Designing a minibinder for a Leptospira HicB-like protein

The target was the HicB-like antitoxin of toxin-antitoxin system domain-containing protein from Leptospira.

Target sequence: MISYPAILTEDKNEGGYTVEFPDLPGCITEGDTLEEALAFAKDALLLYLESIDSRKIKIPRPSERKGKNVFQIRPERKSGLRFS

Starting binder: MTEEEKEELIYAKFNALYEEYKEAIQSGRAESNKDYLKARFQEILALAKDLENGKRIRRMIRAALRQLEELAQ

Co-folded model of the target and the binder:
């Protein structure tokens, strides 16, 4: 399964994390903990890719990114969730 | 306005703007609409400043504003 780099930024104002995908502008999520943010990132990535695919937009290729705050994310549907 | 009504209104405003943002990106219009989008997100952030259950929406807005700044050049 292809993965995309995600940049997690600690939110100094509220605590927790925001998640951004440098290859997928507008694909943003957040979480109260690192683990929650990573879990929400998988769902956000899946929804974003399905959205652009349904709109016939070419899916960008993953870039190479390195860093302590960079995580490789595979798209994954969360258990029990529905698209909204 | 009750806190619940305020939350509902701000959430609706955010969701609508976020869809506009994604559509602008996907249609290649994000850079040309950058100042408008920034102003709209900043407006909602100000409305959500003291919202009791607003930390997640404030995080999302701050992340969107960072992405918009990266479109500057």
């Amino acid at each position: 399964m292809i993965s995309y780099p995600a940049i997690l930024t600690e939110d100094k104002n509220e605590g927790g994390y925001t998640v951004e995908f440098p290859d997928l502008p507008g694909c943003i999520t957040e979480g109260d903990t690192l683990e929650e943010a990573l879990a929400f990132a998988k769902d956000a990535l899946l929804l974003y890719l399905e959205s652009i695919d349904s709109r016939k937009i070419k899916i960008p290729r993953p870039s190479e990114r390195k860093g302590k705050n960079v995580f490789q994310i595979r798209p994954e549907r969360k258990s029990g969730l529905r698209f909204s | 306005m009750t806190e619940e009504e305020k939350e509902e209104l701000i959430y609706a405003k955010f969701n609508a703007l976020y869809e506009e943002y994604k559509e602008a990106i996907q249609s290649g219009r994000a850079e040309s609409n950058k100042d408008y989008l920034k102003a709209r997100f900043q407006e909602i952030l100000a409305l959500a400043k003291d919202l009791e259950n607003g930390k997640r929406i404030r995080r999302m807005i701050r992340a969107a504003l960072r992405q918009l700044e990266e479109l500057a050049q």

All structures and binding outcomes here were predicted by computer, and none was measured.

The first variant, Y18M/K34Y/M60R, had higher predicted affinity than the starting binder. On binder helix 1, M18 lost the tyrosine's hydrogen bonding to the backbone of target G26 and I28 but rested against both. On helix 3, R60 only grazed the patch that methionine had covered, while Q67 gained hydrogen bonds, including to target E20. Binder Y34 made no lasting contact. No single swap could be credited, and all three were carried forward.

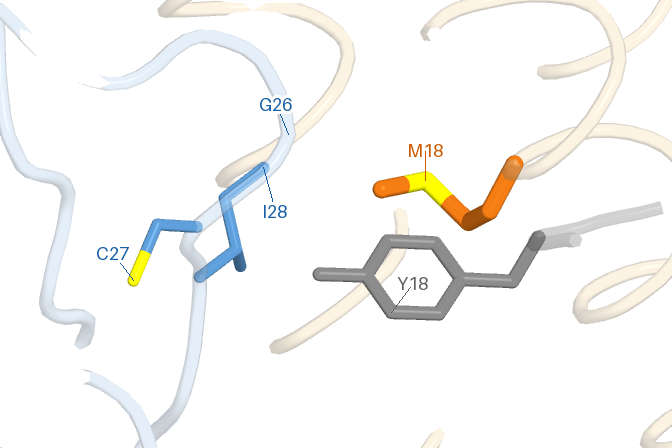
Y18M beside target G26, C27 and I28, with the old side chain gray, the new one orange and target residues blue. Here and below, any dashes link polar atoms that lie close in one sampled model; the discussion ignores those that don't recur across predictions.

Y21F/K55S/R56T/R59L gave much lower predicted affinity than the best design so far. Binder Y21 had lain against target G26, while K55, R56 and R59 on helix 3 had formed salt bridges across target E30, D32 and E36. The variant could not be placed reliably, plausibly because neutral side chains cannot pair with that acidic patch.

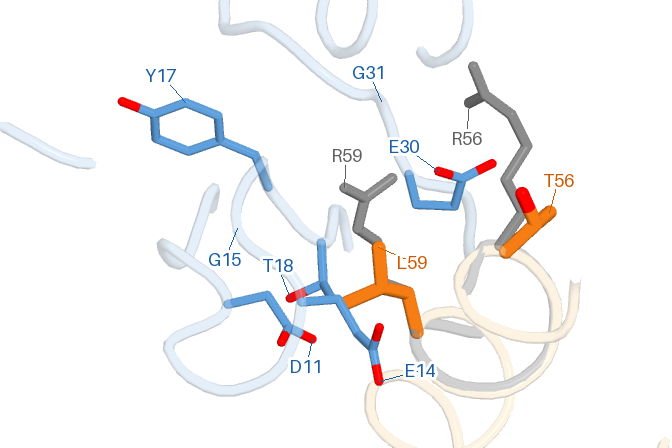
R59L and R56T laid onto the earlier pose, near target D11, E14, T18 and E30.

With K22E/K55E/R62E, predicted affinity was also far lower. Binder K22 had touched target G26, K55 had paired with target D32, and R62 with target D11 and E14. No dependable binding position emerged. Reversing these charges probably turned attraction into repulsion.

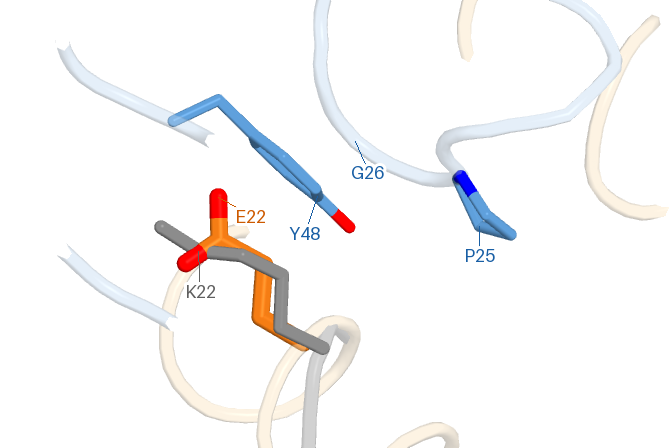
K22E near target P25, G26 and Y48.

A63Y/R66V/E70Q, all on helix 3, lowered predicted affinity sharply. Binder Y63 reached further than alanine and hydrogen bonded to target E20, but V66 lost the arginine's contacts with target T9 and T18. The binder shifted, and helix 1 lost contacts with target G26 and R55. The bulky ring may have gained local contact at the expense of the overall fit.

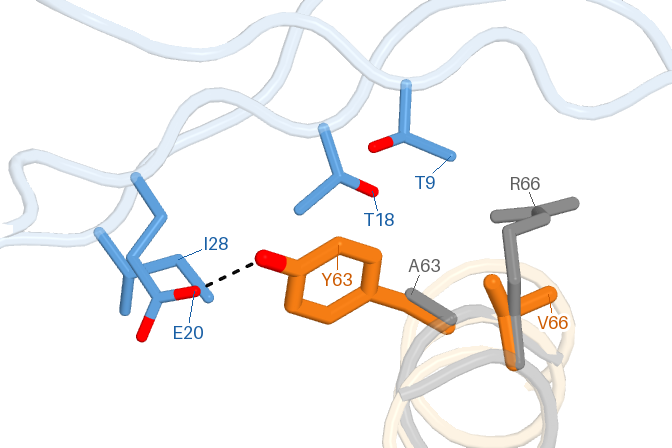
A63Y and R66V near target T9, T18, E20 and I28, with the old binder laid onto the new pose.

For R59W/R62K/A63H, predicted affinity was much lower, and the modelled placement was uncertain. Lysine preserved the charge at binder position 62, but tryptophan could not replace R59's salt bridges to target E30 and D32. Histidine may also have crowded target T18 and I28, where the small A63 had fitted.

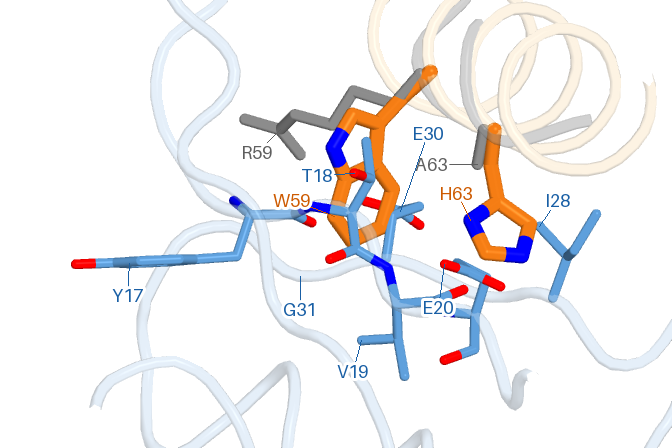
R59W and A63H overlaid on the earlier pose, near target T18, E20, I28 and E30.

K22R/A30V/R66K raised predicted affinity and became the best design so far. Binder R22 added a hydrogen bond to the backbone of target G26 and reached target Y48. Binder K66 exchanged contacts with target T9 and T18 for a salt bridge to target E20. Either could have helped, while V30 on helix 2 stayed off the interface.

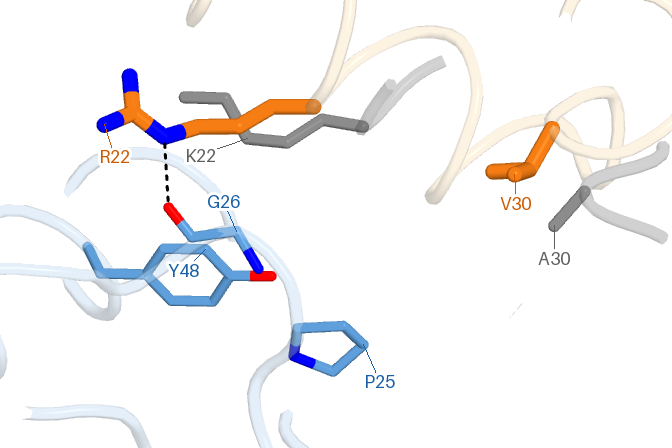
K22R and A30V, shown with target P25, G26 and Y48.

L17V/N33K/E52K left predicted affinity essentially unchanged and was not kept. These binder positions, on helix 1, helix 2 and a loop, had no persistent target contact before or after. Extra positive charge away from the interface seemed to offer little.

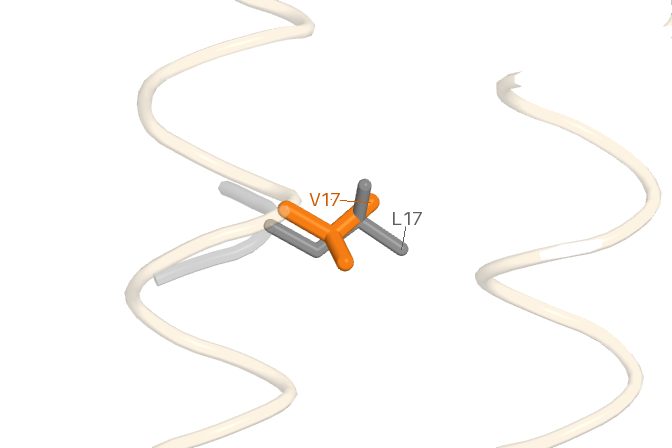
L17V, with no target residue close enough to draw.

Predicted affinity was lower with E7L/Y11M/R59I. Binder positions 7 and 11 remained out of contact. I59 still lay against target D11 and T18, but lost the arginine's salt bridges and its hydrogen bonds to the backbone of target G15 and G31. Binder R60 paired with target E30 in place of R56. Hydrophobic contact apparently could not make up for the polar network.

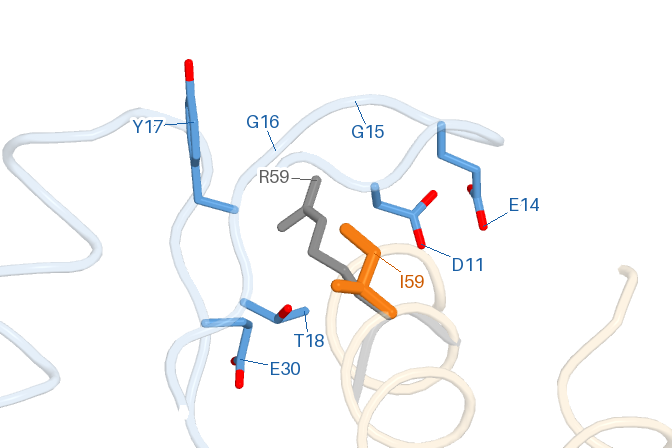
R59I among target D11, G15, T18 and E30.

E7K/Y11R/R62A brought much lower predicted affinity. Neither new positive side chain on helix 1 engaged the target, while A62 gave up the salt bridges to target D11 and E14. The binder moved, and its K66 parted from target E20. Losing R62 was the likeliest cause, although that swap was not tested alone.

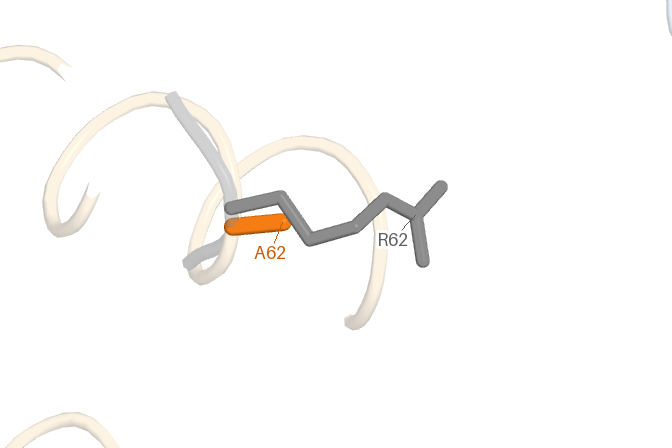
R62A with the old binder laid onto the new pose and no target residue near enough to draw.

Q42E/R56T/K66V came out far lower in predicted affinity. Binder R56 had formed salt bridges with target E30, D32 and E36, whereas the short, neutral threonine merely leaned on E30. V66 lost the bridge to target E20, and position 42 remained uninvolved. New contacts from binder A63 and Q67 apparently did not offset the missing charge pairs.

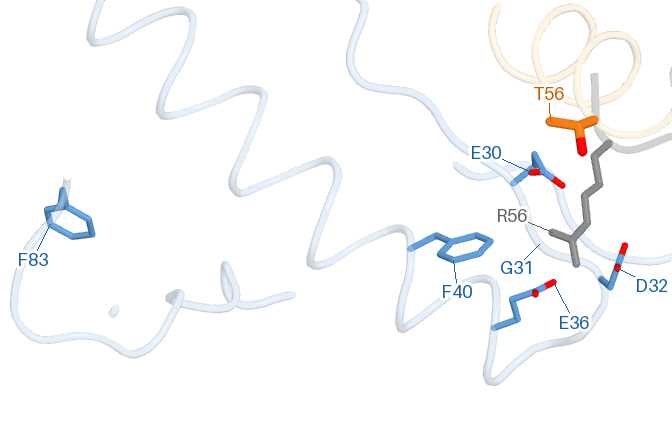
R56T near target E30, D32 and E36.

After Y11R/M18L/R60M, predicted affinity was about the same, so the swaps were left behind. The restored binder M60 settled against target I28, T29 and E30, R11 reached target S84, and L18 only brushed target G26. Position 60 seemed to accept either flexible side chain, though small gains and losses may have cancelled.

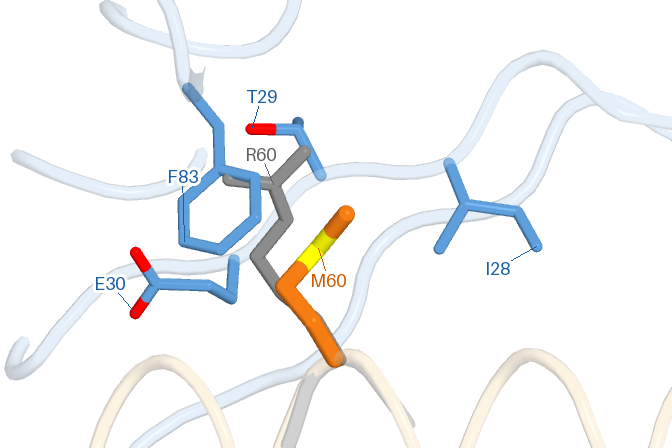
R60M beside target I28, T29, E30 and F83.

R59E/Q67F/E70M made predicted affinity much lower and left the binder without a reliable placement. E59 put a negative charge where arginine had paired with target D11, E30 and D32. Phenylalanine could not supply binder Q67's hydrogen bond to the backbone of target G26. Any benefit from removing the acidic binder E70 near target E20 was presumably overwhelmed.

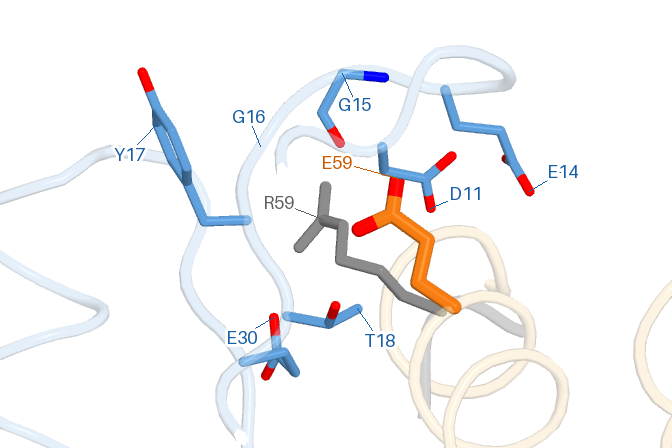
R59E superimposed on the earlier pose, near target D11, E14, T18 and E30.

The variant R22H/R56Y/R60W had far lower predicted affinity. Binder H22 kept the hydrogen bond to target G26 but lost target Y48. Y56 and W60 hydrogen bonded to the target backbone at F83 and I28, respectively. The salt bridges from position 56 were gone, however, suggesting that the aromatic residues' new contacts were a poor trade.

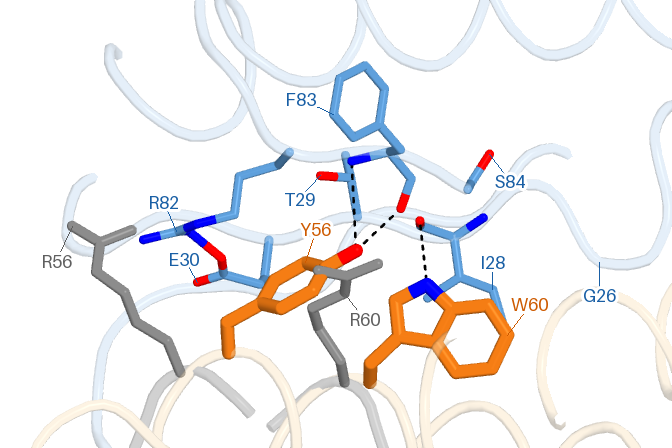
R56Y and R60W with target I28, E30, R82 and F83.

R56K/R58N/A64V lowered predicted affinity greatly, and no trustworthy arrangement was found. N58 removed the charge that had paired with target E14, and V64 added bulk near target I28. Lysine kept position 56 positive but lacks arginine's broad guanidinium group, which can bridge several acids. Their separate effects could not be told apart.

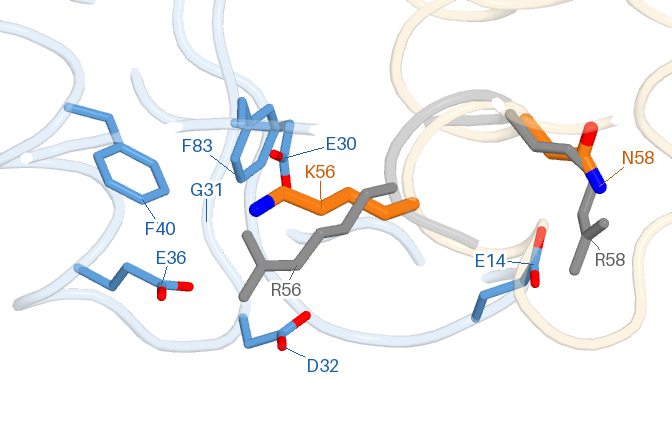
R56K and R58N laid onto the earlier pose, near target E14, E30, D32 and E36.

With Q26K/R56A/R58F/R62V, predicted affinity was much lower. The three helix 3 arginines lost their salt bridges, binder K26 lost glutamine's contact with target I57, and the binder sat in a different way altogether. Those arginines had probably helped set its orientation against the acidic surface.

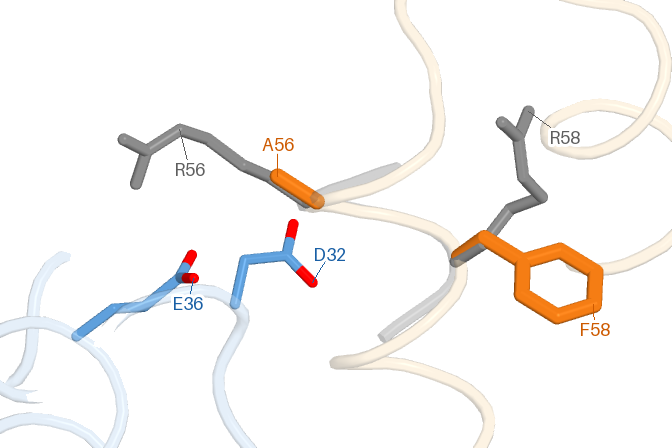
R56A and R58F with target D32 and E36, the old binder laid onto the new pose.

F14A/N33K/E70K/A72V gave higher predicted affinity, and all four swaps were carried forward. Binder E70 had placed a negative charge near target E20, and lysine turned that into a salt bridge, while K66 let go of the same acid. The other three positions made no lasting contact, so E70K was the most plausible contributor, though it was not isolated. Binder M18 and R60 also gained contact with target I28, and Q26 hydrogen bonded to target R55.

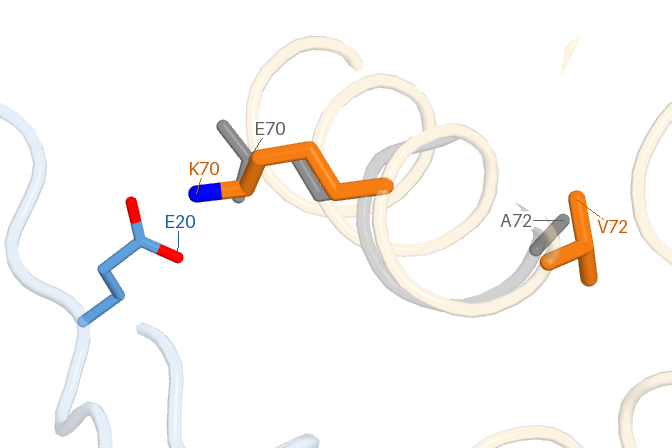
E70K and A72V, shown with target E20.

Against this new best design so far, N15D/Y21W/R59M/R62Q had much lower predicted affinity. Binder M59 lay along target G16, Y17 and T18 without the arginine's polar bonds, and Q62 lost hold of target D11 and E14. On helix 1, W21 only skimmed target G26 and D15 stayed out of contact. Neutralizing the two arginines probably did most of the harm.

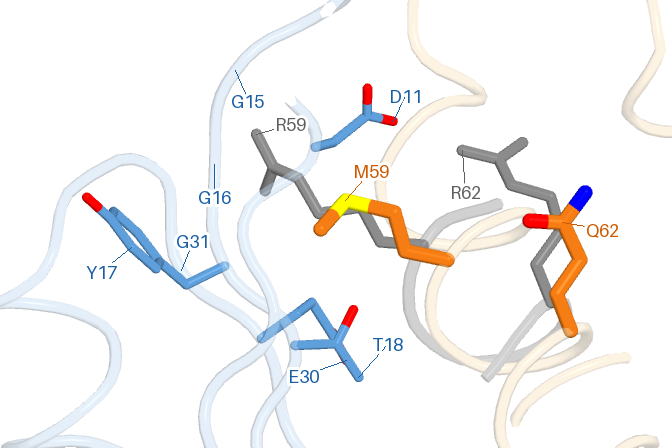
R59M and R62Q near target D11, G16, Y17, T18 and E30.

E23D/Q26R/R56Q/R59K resulted in far lower predicted affinity. Binder D23 gained a salt bridge to target R55, but R26 brought a positive charge close to that same residue. In a shifted pose, binder Q56 met target F40 and D43 instead of the arginine's partners. K59 still paired with target E30 and D32 but lost the backbone hydrogen bonds, hinting that charge was only part of R59's contribution.

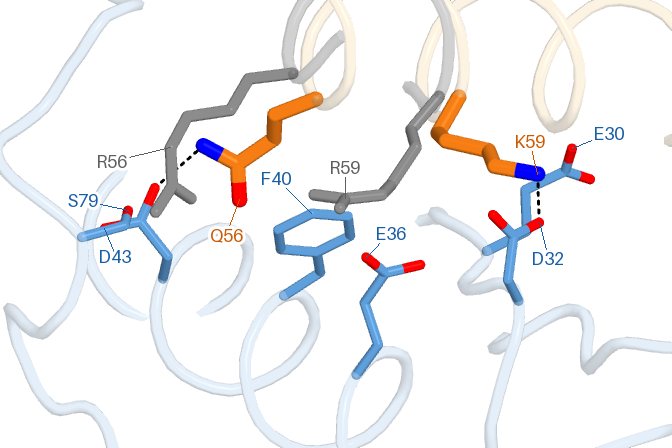
R59K and R56Q near target E30, D32, F40 and D43, with the old binder laid onto the new pose.

The best design overall combined Y18M/K34Y/M60R, K22R/A30V/R66K and F14A/N33K/E70K/A72V. Its predicted affinity was much higher than the starting binder's, and its interface was modelled with confidence.

Final binder: MTEEEKEELIYAKANALMEEYREAIQSGRVESKYDYLKARFQEILALAKDLENGKRIRRRIRAALKQLEKLVQ

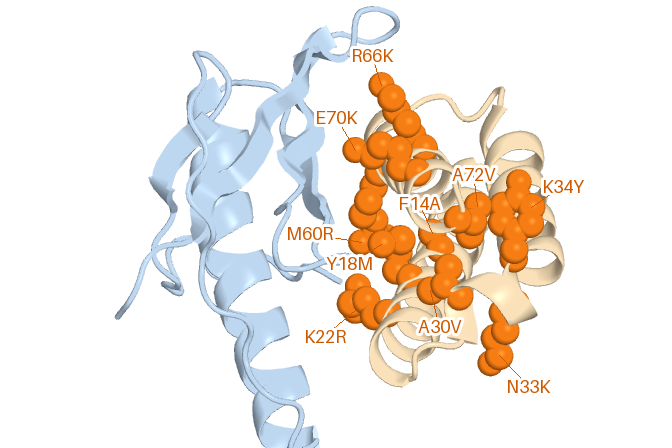
The final complex, with the target pale blue, the binder pale orange and side chains that differ from the start as orange spheres.

For this target, the predictions favored a positively charged helix 3 facing the acidic surface. Binder R56 paired with target E30, D32 and E36, R59 combined salt bridges with backbone hydrogen bonds, and R62 held target D11 and E14. Every variant that replaced any of these arginines had lower predicted affinity, even with lysine, although other swaps always came along. Binder K55 and R58 extended the network, and a lysine within reach of target E20, at position 66 or 70, accompanied two of the gains.

Around those charges, the favored design kept a small A63 against target T18 and a polar Q67 to bond with the backbone of target G26, while position 60 tolerated arginine or methionine. On helix 1, M18, Y21, R22 and I25 covered the target's P25 to I28 stretch, and a neutral Q26 bonded to target R55. The predictions argued against acidic or neutral replacements for the key arginines and, more tentatively, against rings at position 63. They favored added positive charge where it had an acidic partner to meet.